# Substitution by substitution: a nanobody for holo-[acyl-carrier-protein] synthase

The target is holo-[acyl-carrier-protein] synthase: MIEVERVRRAALRHGERFYARFFTSRERQICAEQPQRLAARFAAKEAAAKALGTGIGAVRWLDLEIDCDEHGRPILRLHGAAAELAQQLCLTTWEVSLSHTETHAIAFVVALG

The starting nanobody, numbered sequentially along its chain: QVQLVESGGGLVQPGGSLRLSCAASGRGFEDYAINWVRQPPGKGLEWVSGISDDGDFTTYADSVEGRFTIIRDNDKKMVYLQMTSLKTEDTAVYYCAKGRSFIGEGGLSYEGQGTQVTVSS

In silico complex, binder last:
Amino acid sequence: MIEVERVRRAALRHGERFYARFFTSRERQICAEQPQRLAARFAAKEAAAKALGTGIGAVRWLDLEIDCDEHGRPILRLHGAAAELAQQLCLTTWEVSLSHTETHAIAFVVALG
Amino acid sequence: QVQLVESGGGLVQPGGSLRLSCAASGRGFEDYAINWVRQPPGKGLEWVSGISDDGDFTTYADSVEGRFTIIRDNDKKMVYLQMTSLKTEDTAVYYCAKGRSFIGEGGLSYEGQGTQVTVSS
């Protein structure tokens, strides 16, 4: 769970650098700079990193992409070091659910192998 | 495994300044975002400020924006909280906590005893 206002203020304080560091171009297109949607994806990335059992330095934020399928449902795309680690751990199936209110965003991430 | 120790608290008048220190020992300090949290008397923990692992990104709670500055020195394994324009409502025990992100998350870990800041006229 993450407070939406913290994401909004981080974006205002750091501008383009914040977006570029934490979100892929695809995620930015999907979220259309809406802080609730960005906060949900930020929470999903934190949950995915936790499921991989790693510290922040072992995977990068951009390696944990929250895309949408053809029906608009959130899907996790793993890249780079995150993809390699998931393969090593035999984690082959990922389920992602996103939700938010005006003030908070949550994500649930489950990995199965 | 990194251990964090807080220091620099004290008694200060409203409008005064104080600089808190968070000293790291052990391995992996540079892998973590660091957050300051505080516990006012008789209240739960509240998040104050965060700084990214490389120091490039900072965040602040609304109540401290413009008054507090979080600073990180990875070479010295230190994080600081420079507090100015202190108010009585800033009275709390302050802890530094390691976490995954600089915007504060439910997985913050703190093990130090904290440092007491008392703002009183």

Every structure and outcome here is a computed prediction, with no laboratory measurement behind it.

## Round 1

Problem: Is D56→G/T59→S/F102→I predicted to bind better or worse than the starting design? Binder D56 makes a backbone hydrogen bond with target R17, T59 touches target A10, and F102 lies against target A10, F18 and F22.

Solution: Far worse, so the starting design stays. The variant has no reliable placement on the target. Removing an aromatic ring from a hydrophobic patch is one plausible cause.

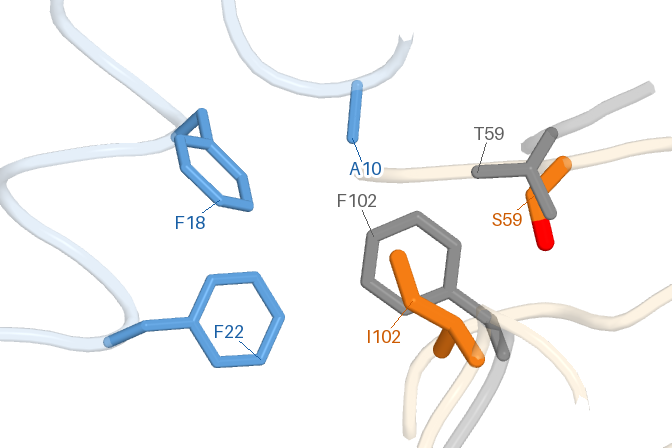
F102→I and T59→S near target A10, F18 and F22, with old side chains gray, new ones orange and target residues blue. Here and below, any dashes link polar atoms that lie close in one sampled model; the text goes by what most predictions agree on, which may be fewer bonds.

## Round 2

Problem: Is T58→Q/S101→F/E105→R a poorer binder? Binder T58 hydrogen-bonds to target R13 and H14. S101 touches target F42 and W61 and hydrogen-bonds to target E46, whose negative charge also lies close to binder E105.

Solution: Yes, it is predicted to be poorer, and is dropped. Q58 keeps only backbone hydrogen bonds, F101 packs without serine's hydrogen bond, and R105 just grazes target R6. Binder I103 also loses its backbone bond to that arginine. The lost bonds may outweigh any relief from charge repulsion.

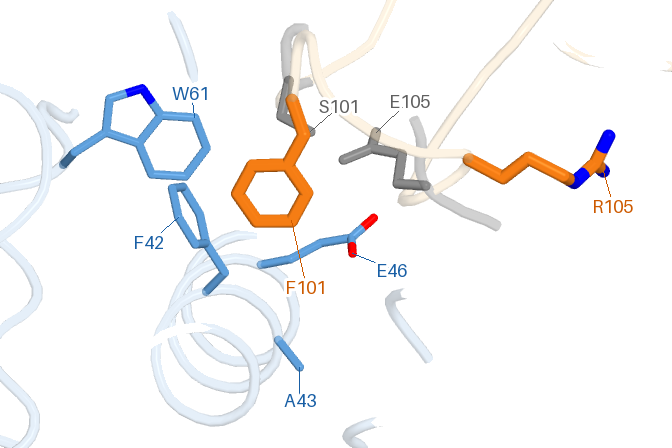
S101→F and E105→R with target F42, E46 and W61.

## Round 3

Problem: What verdict describes the predicted effect of T58→K/R100→M/I103→P on binding? Binder T58 bonds to target R13 and H14, and R100 touches target K50 and I56. I103 sits among target I2, R6, V7 and F42, with a backbone hydrogen bond to the arginine.

Solution: Decline, and a large one, so nothing is kept. No dependable complex emerges. Proline cannot donate a backbone hydrogen bond, and lysine may repel target R13.

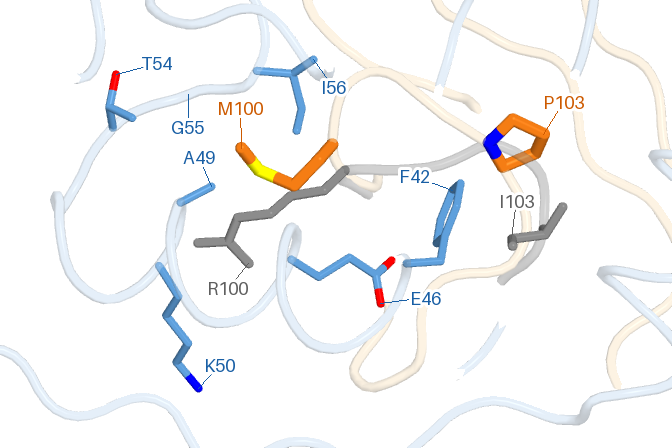
R100→M and I103→P, overlaid on the earlier design's pose, near target F42, K50 and I56.

## Round 4

Problem: Is F57→S/S101→H/I103→F an improvement? Binder F57 nestles among target H14, R17, F18, R21 and F22. S101 bonds to target E46, and I103 contacts target I2, R6, V7 and F42.

Solution: No, predicted binding takes a big step backward, and the variant is discarded. Its position is uncertain, but a small, polar serine seems unlikely to replace F57's broad packing.

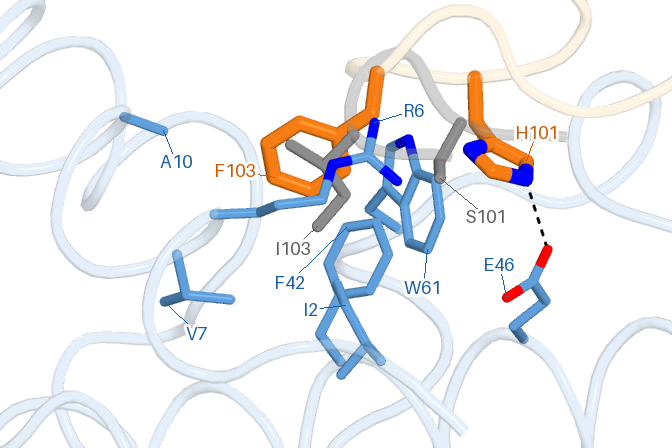
I103→F and S101→H near target I2, V7, F42 and E46.

## Round 5

Problem: Does D31→M/D53→S/T58→S weaken or strengthen the association? Binder D31 brushes target I56 and G57, D53 forms a salt bridge with target R21, and T58 bonds to target R13 and H14.

Solution: It weakens the predicted association, so the starting design stays. S58 preserves the hydrogen bonds and M31 rests against target G57, but S53 makes no lasting contact. Giving up a salt bridge with nothing in its place is the likeliest cost.

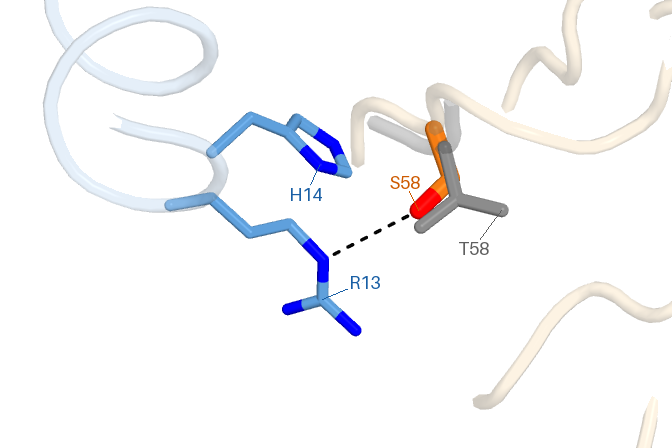
T58→S beside target R13 and H14.

## Round 6

Problem: Should we expect better or worse binding from D56→S/F102→I/E105→R? Binder D56 has a backbone bond with target R17, F102 contacts target A10, F18 and F22, and E105 sits against target E46.

Solution: Worse; predicted binding drops sharply, and nothing carries forward. The binder cannot be placed reliably. F102→I also appears in round 1, which casts suspicion on it without isolating it.

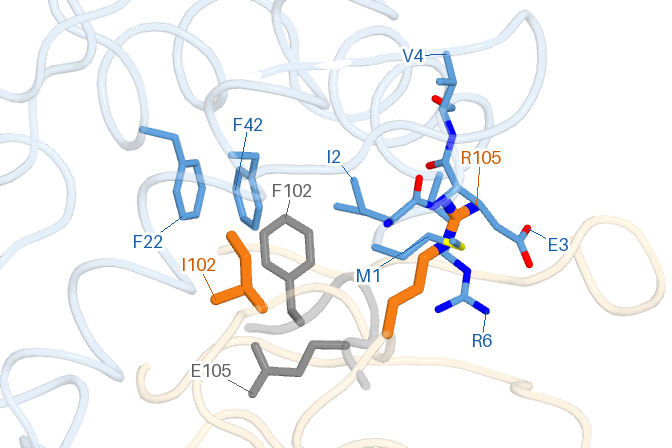
E105→R and F102→I, overlaid on the earlier design's pose, near target E3, R6, F22 and F42.

## Round 7

Problem: Does D54→L/F57→A/R100→S make a poorer binder? Binder D54 pairs with target R21, F57 lies along the target helix spanning H14 to F22, and R100 touches target K50 and I56.

Solution: Yes, a far poorer one in the prediction, and it is set aside. There is no trustworthy structure to inspect, though removing a salt bridge and two large side chains probably leaves too little grip.

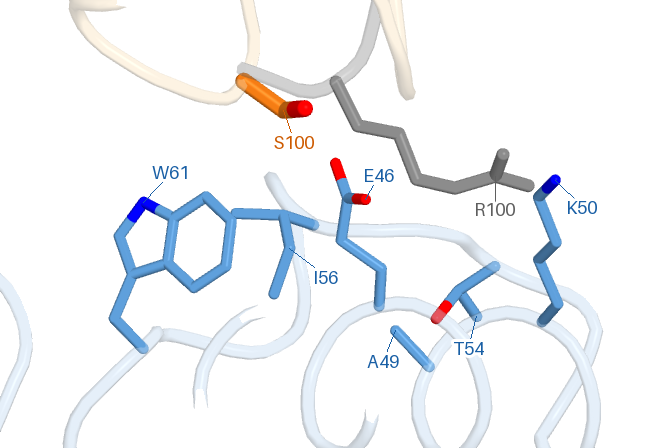
R100→S near target E46, K50 and I56.

## Round 8

Problem: What is the predicted consequence of S101→A/I103→L/E105→D? Binder S101 bonds to target E46, E105 sits near that same acid, and I103 contacts target I2, R6, V7 and F42.

Solution: Decline, so the starting design remains. A101 loses target E46 and W61, while L103 trades target V7 for A10 and F18. D105 gains a salt bridge with target R6 but approaches another acid, target E3. The missing serine hydroxyl may matter, as in round 2.

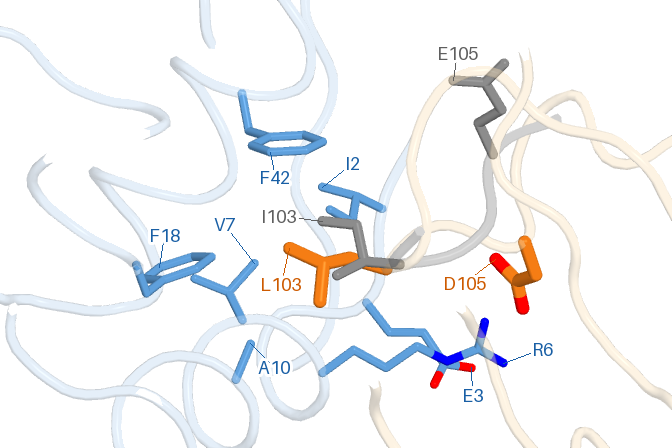
I103→L and E105→D near target E3, R6, A10 and F18.

## Round 9

Problem: Does T58→D/R100→Y/G106→D improve on the starting design? Binder T58 bonds to target R13 and H14, R100 touches target K50 and I56, and G106 has no consistent partner.

Solution: Yes, predicted binding improves, making this the best design so far. D58 adds a salt bridge with target R13 and a further hydrogen bond with target H14. Y100 lies against target E46, A49, K50 and G55, while D106 only skims target M1. Nearby, binder D31 gains backbone-to-backbone bonds with target I56 and G57.

Charge matching may contribute, since an acid now faces target R13 and an arginine no longer crowds target K50. No single substitution can take the credit.

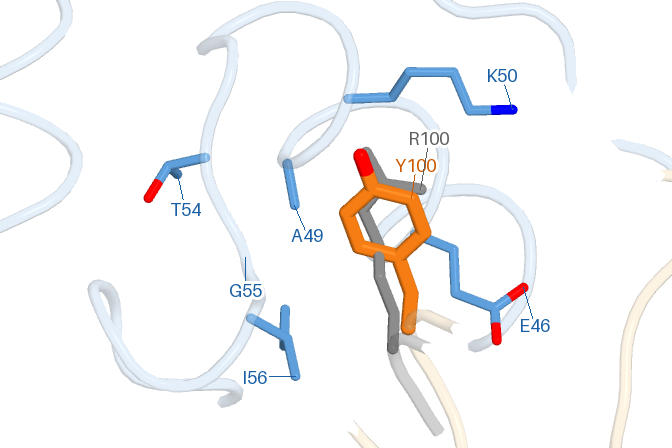
R100→Y near target E46, A49, K50 and G55.

## Round 10

Problem: Does F57→M/D58→I/I103→F strengthen or weaken binding relative to the round 9 design? Binder F57 touches target H14, R17, F18, R21 and F22, and D58 bonds to target R13 and H14. I103 now contacts target I2 and F42, keeping its backbone bond with target R6.

Solution: It greatly weakens predicted binding and is rejected. M57 misses target F22, I58 retains only backbone bonds, and binder D31 loses its backbone pairing with the target loop. F103 adds packing against target R6 and V7, and salt bridges appear elsewhere, but these gains apparently fall short.

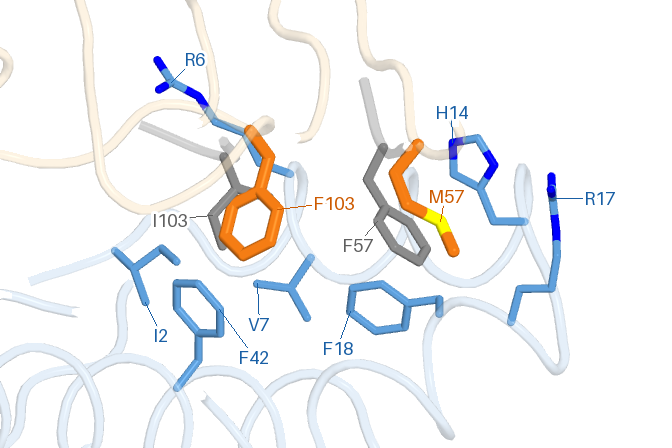
I103→F and F57→M near target V7, H14, F18 and F42.

## Round 11

Problem: If we order D31→G/T59→R/F102→V, should we expect better or worse binding? Binder D31 pairs with the backbone of target I56 and G57, T59 grazes target A10, and F102 contacts target A10, F18 and F22.

Solution: Much worse, by prediction, so the round 9 design stays. No convincing arrangement emerges. The ring at 102 is missing again, and the new arginine may be unwelcome beside an arginine-rich target helix.

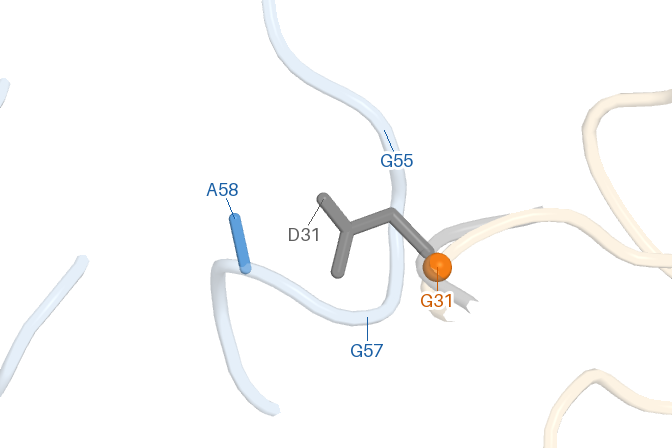
D31→G, overlaid on the earlier design's pose, beside target G55, G57 and A58.

## Round 12

Problem: Is F57→V/T59→Q/D106→M poorer than the best design so far? Binder F57 packs broadly around target F18 and F22, whereas T59 and D106 only brush target A10 and M1, respectively.

Solution: Yes, predicted binding is far poorer, and the substitutions are dropped. The complex is too uncertain to read. F57→V is the natural suspect, because the other two positions have little contact to lose.

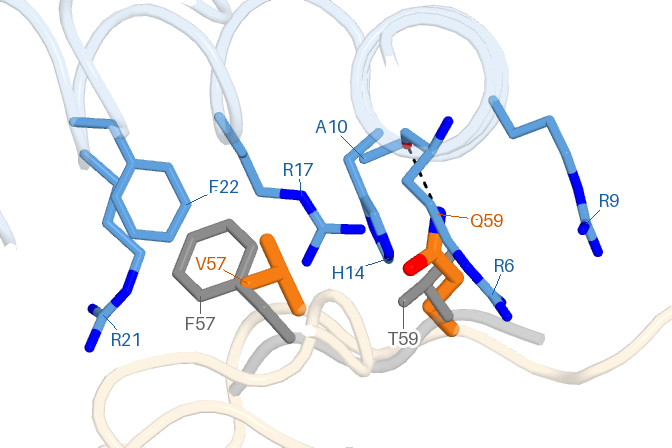
F57→V and T59→Q near target A10, H14, R21 and F22.

## Round 13

Problem: Which word sums up predicted binding after D56→W/F57→V/S101→R? Binder D56 bonds to target R17 and now pairs with target R21, F57 lies on the same helix, and S101 meets target F42, E46 and W61.

Solution: Decline, a steep one, and nothing is kept. Without a credible placement the cause stays open. Valine again replaces the ring at 57, and arginine may be too bulky for serine's spot.

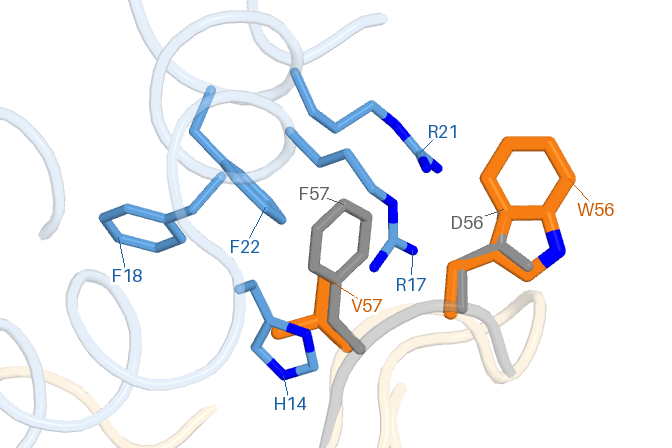
D56→W and F57→V, overlaid on the earlier design's pose, near target R17, F18 and R21.

## Round 14

Problem: Is D53→S/F57→Y/D58→K an improvement? Binder D53 now only grazes target G57, F57 sits against target F18, F22 and their neighbors, and D58 pairs with target R13.

Solution: No, it is a large predicted step backward, so the round 9 design holds. The new contacts cannot be established. Lysine probably turns attraction to target R13 into repulsion, so the effect of tyrosine's extra hydroxyl is hard to judge.

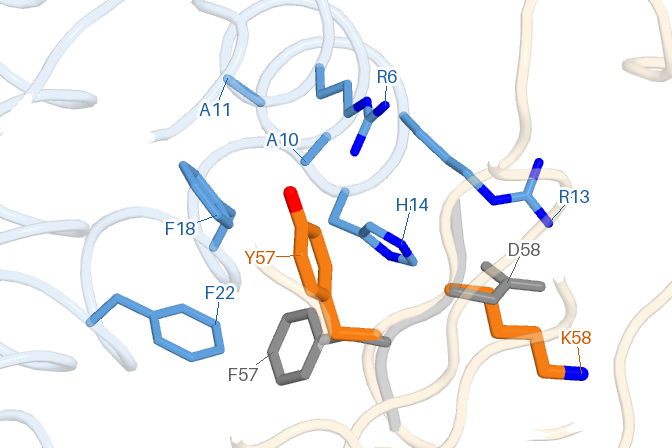
F57→Y and D58→K, overlaid on the earlier design's pose, near target R13, H14, F18 and F22.

## Round 15

Problem: Does A33→F/D53→W/I103→F weaken or strengthen the association? Binder A33 has no stable contact, and D53 skims target G57. I103 touches target I2 and F42, with a backbone bond to target R6.

Solution: It strengthens the predicted association and becomes the best design so far. F33 and W53 both reach target F22, I56 and W61, and F33 also meets target F42. F103 keeps the backbone bond and spreads across target I2, R6, V7, A10, F18 and F42.

The large rings probably bury hydrophobic surface that was underused. I103→F also appears in two losing variants, both lacking F57, so its value depends on a context these rounds do not untangle.

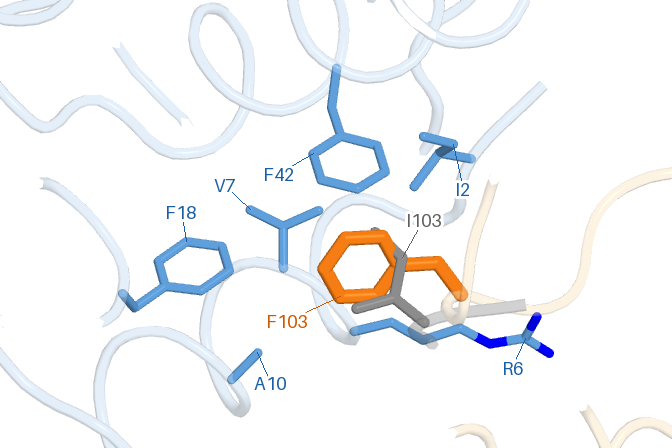
I103→F among target I2, R6, V7, A10, F18 and F42.

## Round 16

Problem: Is D31→H/D56→L/Y100→M expected to bind better or worse than the round 15 design? Binder D31 holds the target's G55–G57 loop, D56 bonds to target R17 and R21, and Y100 contacts target E46, A49, K50 and T54.

Solution: Better; predicted binding improves, and all three carry forward. H31 packs against target G55 and I56 and hydrogen-bonds to the latter's backbone. M100 trades target T54 for G55 and I56. L56 gives up aspartate's bonds and makes only glancing contact, while binder W53 gains target R21. A closer fit around the loop may outweigh the losses, though the contacts do not settle it.

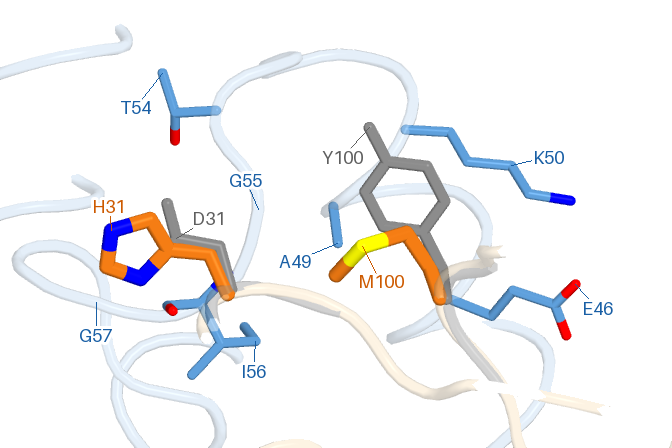
Y100→M and D31→H near target K50, G55, I56 and G57.

## Round 17

Problem: Is W53→V/F57→E/E105→D a poorer binder than the round 16 design? Binder W53 covers target R21, F22, I56 and W61, and F57 lies along the target's H14–F22 stretch. E105 sits near target E46 but now forms a salt bridge with target K50.

Solution: Yes, it is predicted to be far poorer, and is discarded. No reliable complex results. Losing two rings and putting a charge beside target F18 and F22 would plausibly disrupt the hydrophobic center.

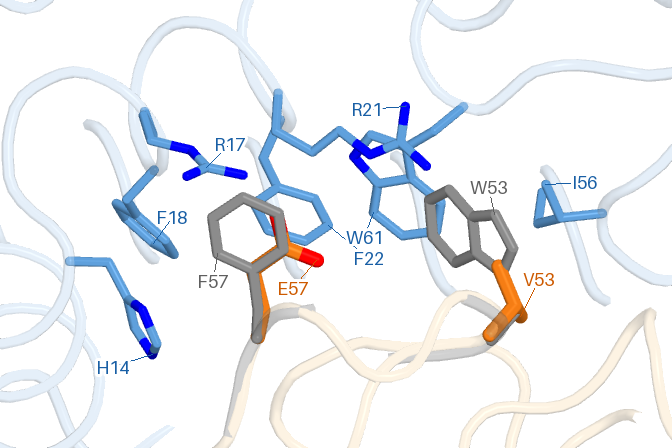
F57→E and W53→V, overlaid on the earlier design's pose, near target F18, R21, F22 and W61.

## What this target wants

The best design overall comes from round 16 and is predicted to bind far better than the start, with a confidently modelled interface. It carries D31→H/A33→F/D53→W/D56→L/T58→D/R100→M/I103→F/G106→D.

Its sequence: QVQLVESGGGLVQPGGSLRLSCAASGRGFEHYFINWVRQPPGKGLEWVSGISWDGLFDTYADSVEGRFTIIRDNDKKMVYLQMTSLKTEDTAVYYCAKGMSFFGEDGLSYEGQGTQVTVSS

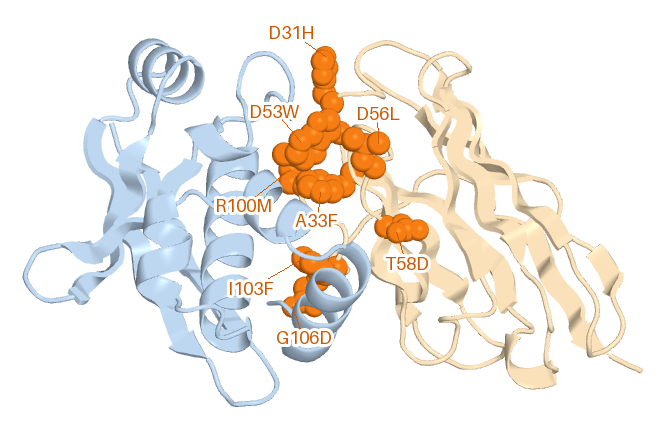
The final complex, with the target pale blue, the binder pale orange and side chains that differ from the start as orange spheres.

Substitutions always arrive in threes here, so each positional preference is an inference.

The predictions favor an aromatic core. Binder F33, W53, F57, F102 and F103 together cover the target's hydrophobic surface around F18, F22, F42 and W61.

Around that core, they favor acids facing positive charges: binder D54 with target R21, D58 with target R13, D62 and E65 with target R9, and E105 with target K50. The target's G55–I56 loop appears to suit backbone hydrogen bonding from binder position 31 and an uncharged packing residue, such as methionine, at 100. Small, polar serine remains the choice at 101, beside target E46.

The predictions argue most strongly against replacing binder F57 or F102, since every variant that does so fares far worse. They also discourage lysine at 58, proline at 103 and bulky residues at 101. Finally, they suggest giving up a salt bridge or hydrogen bond only when the design gains substantial packing in return.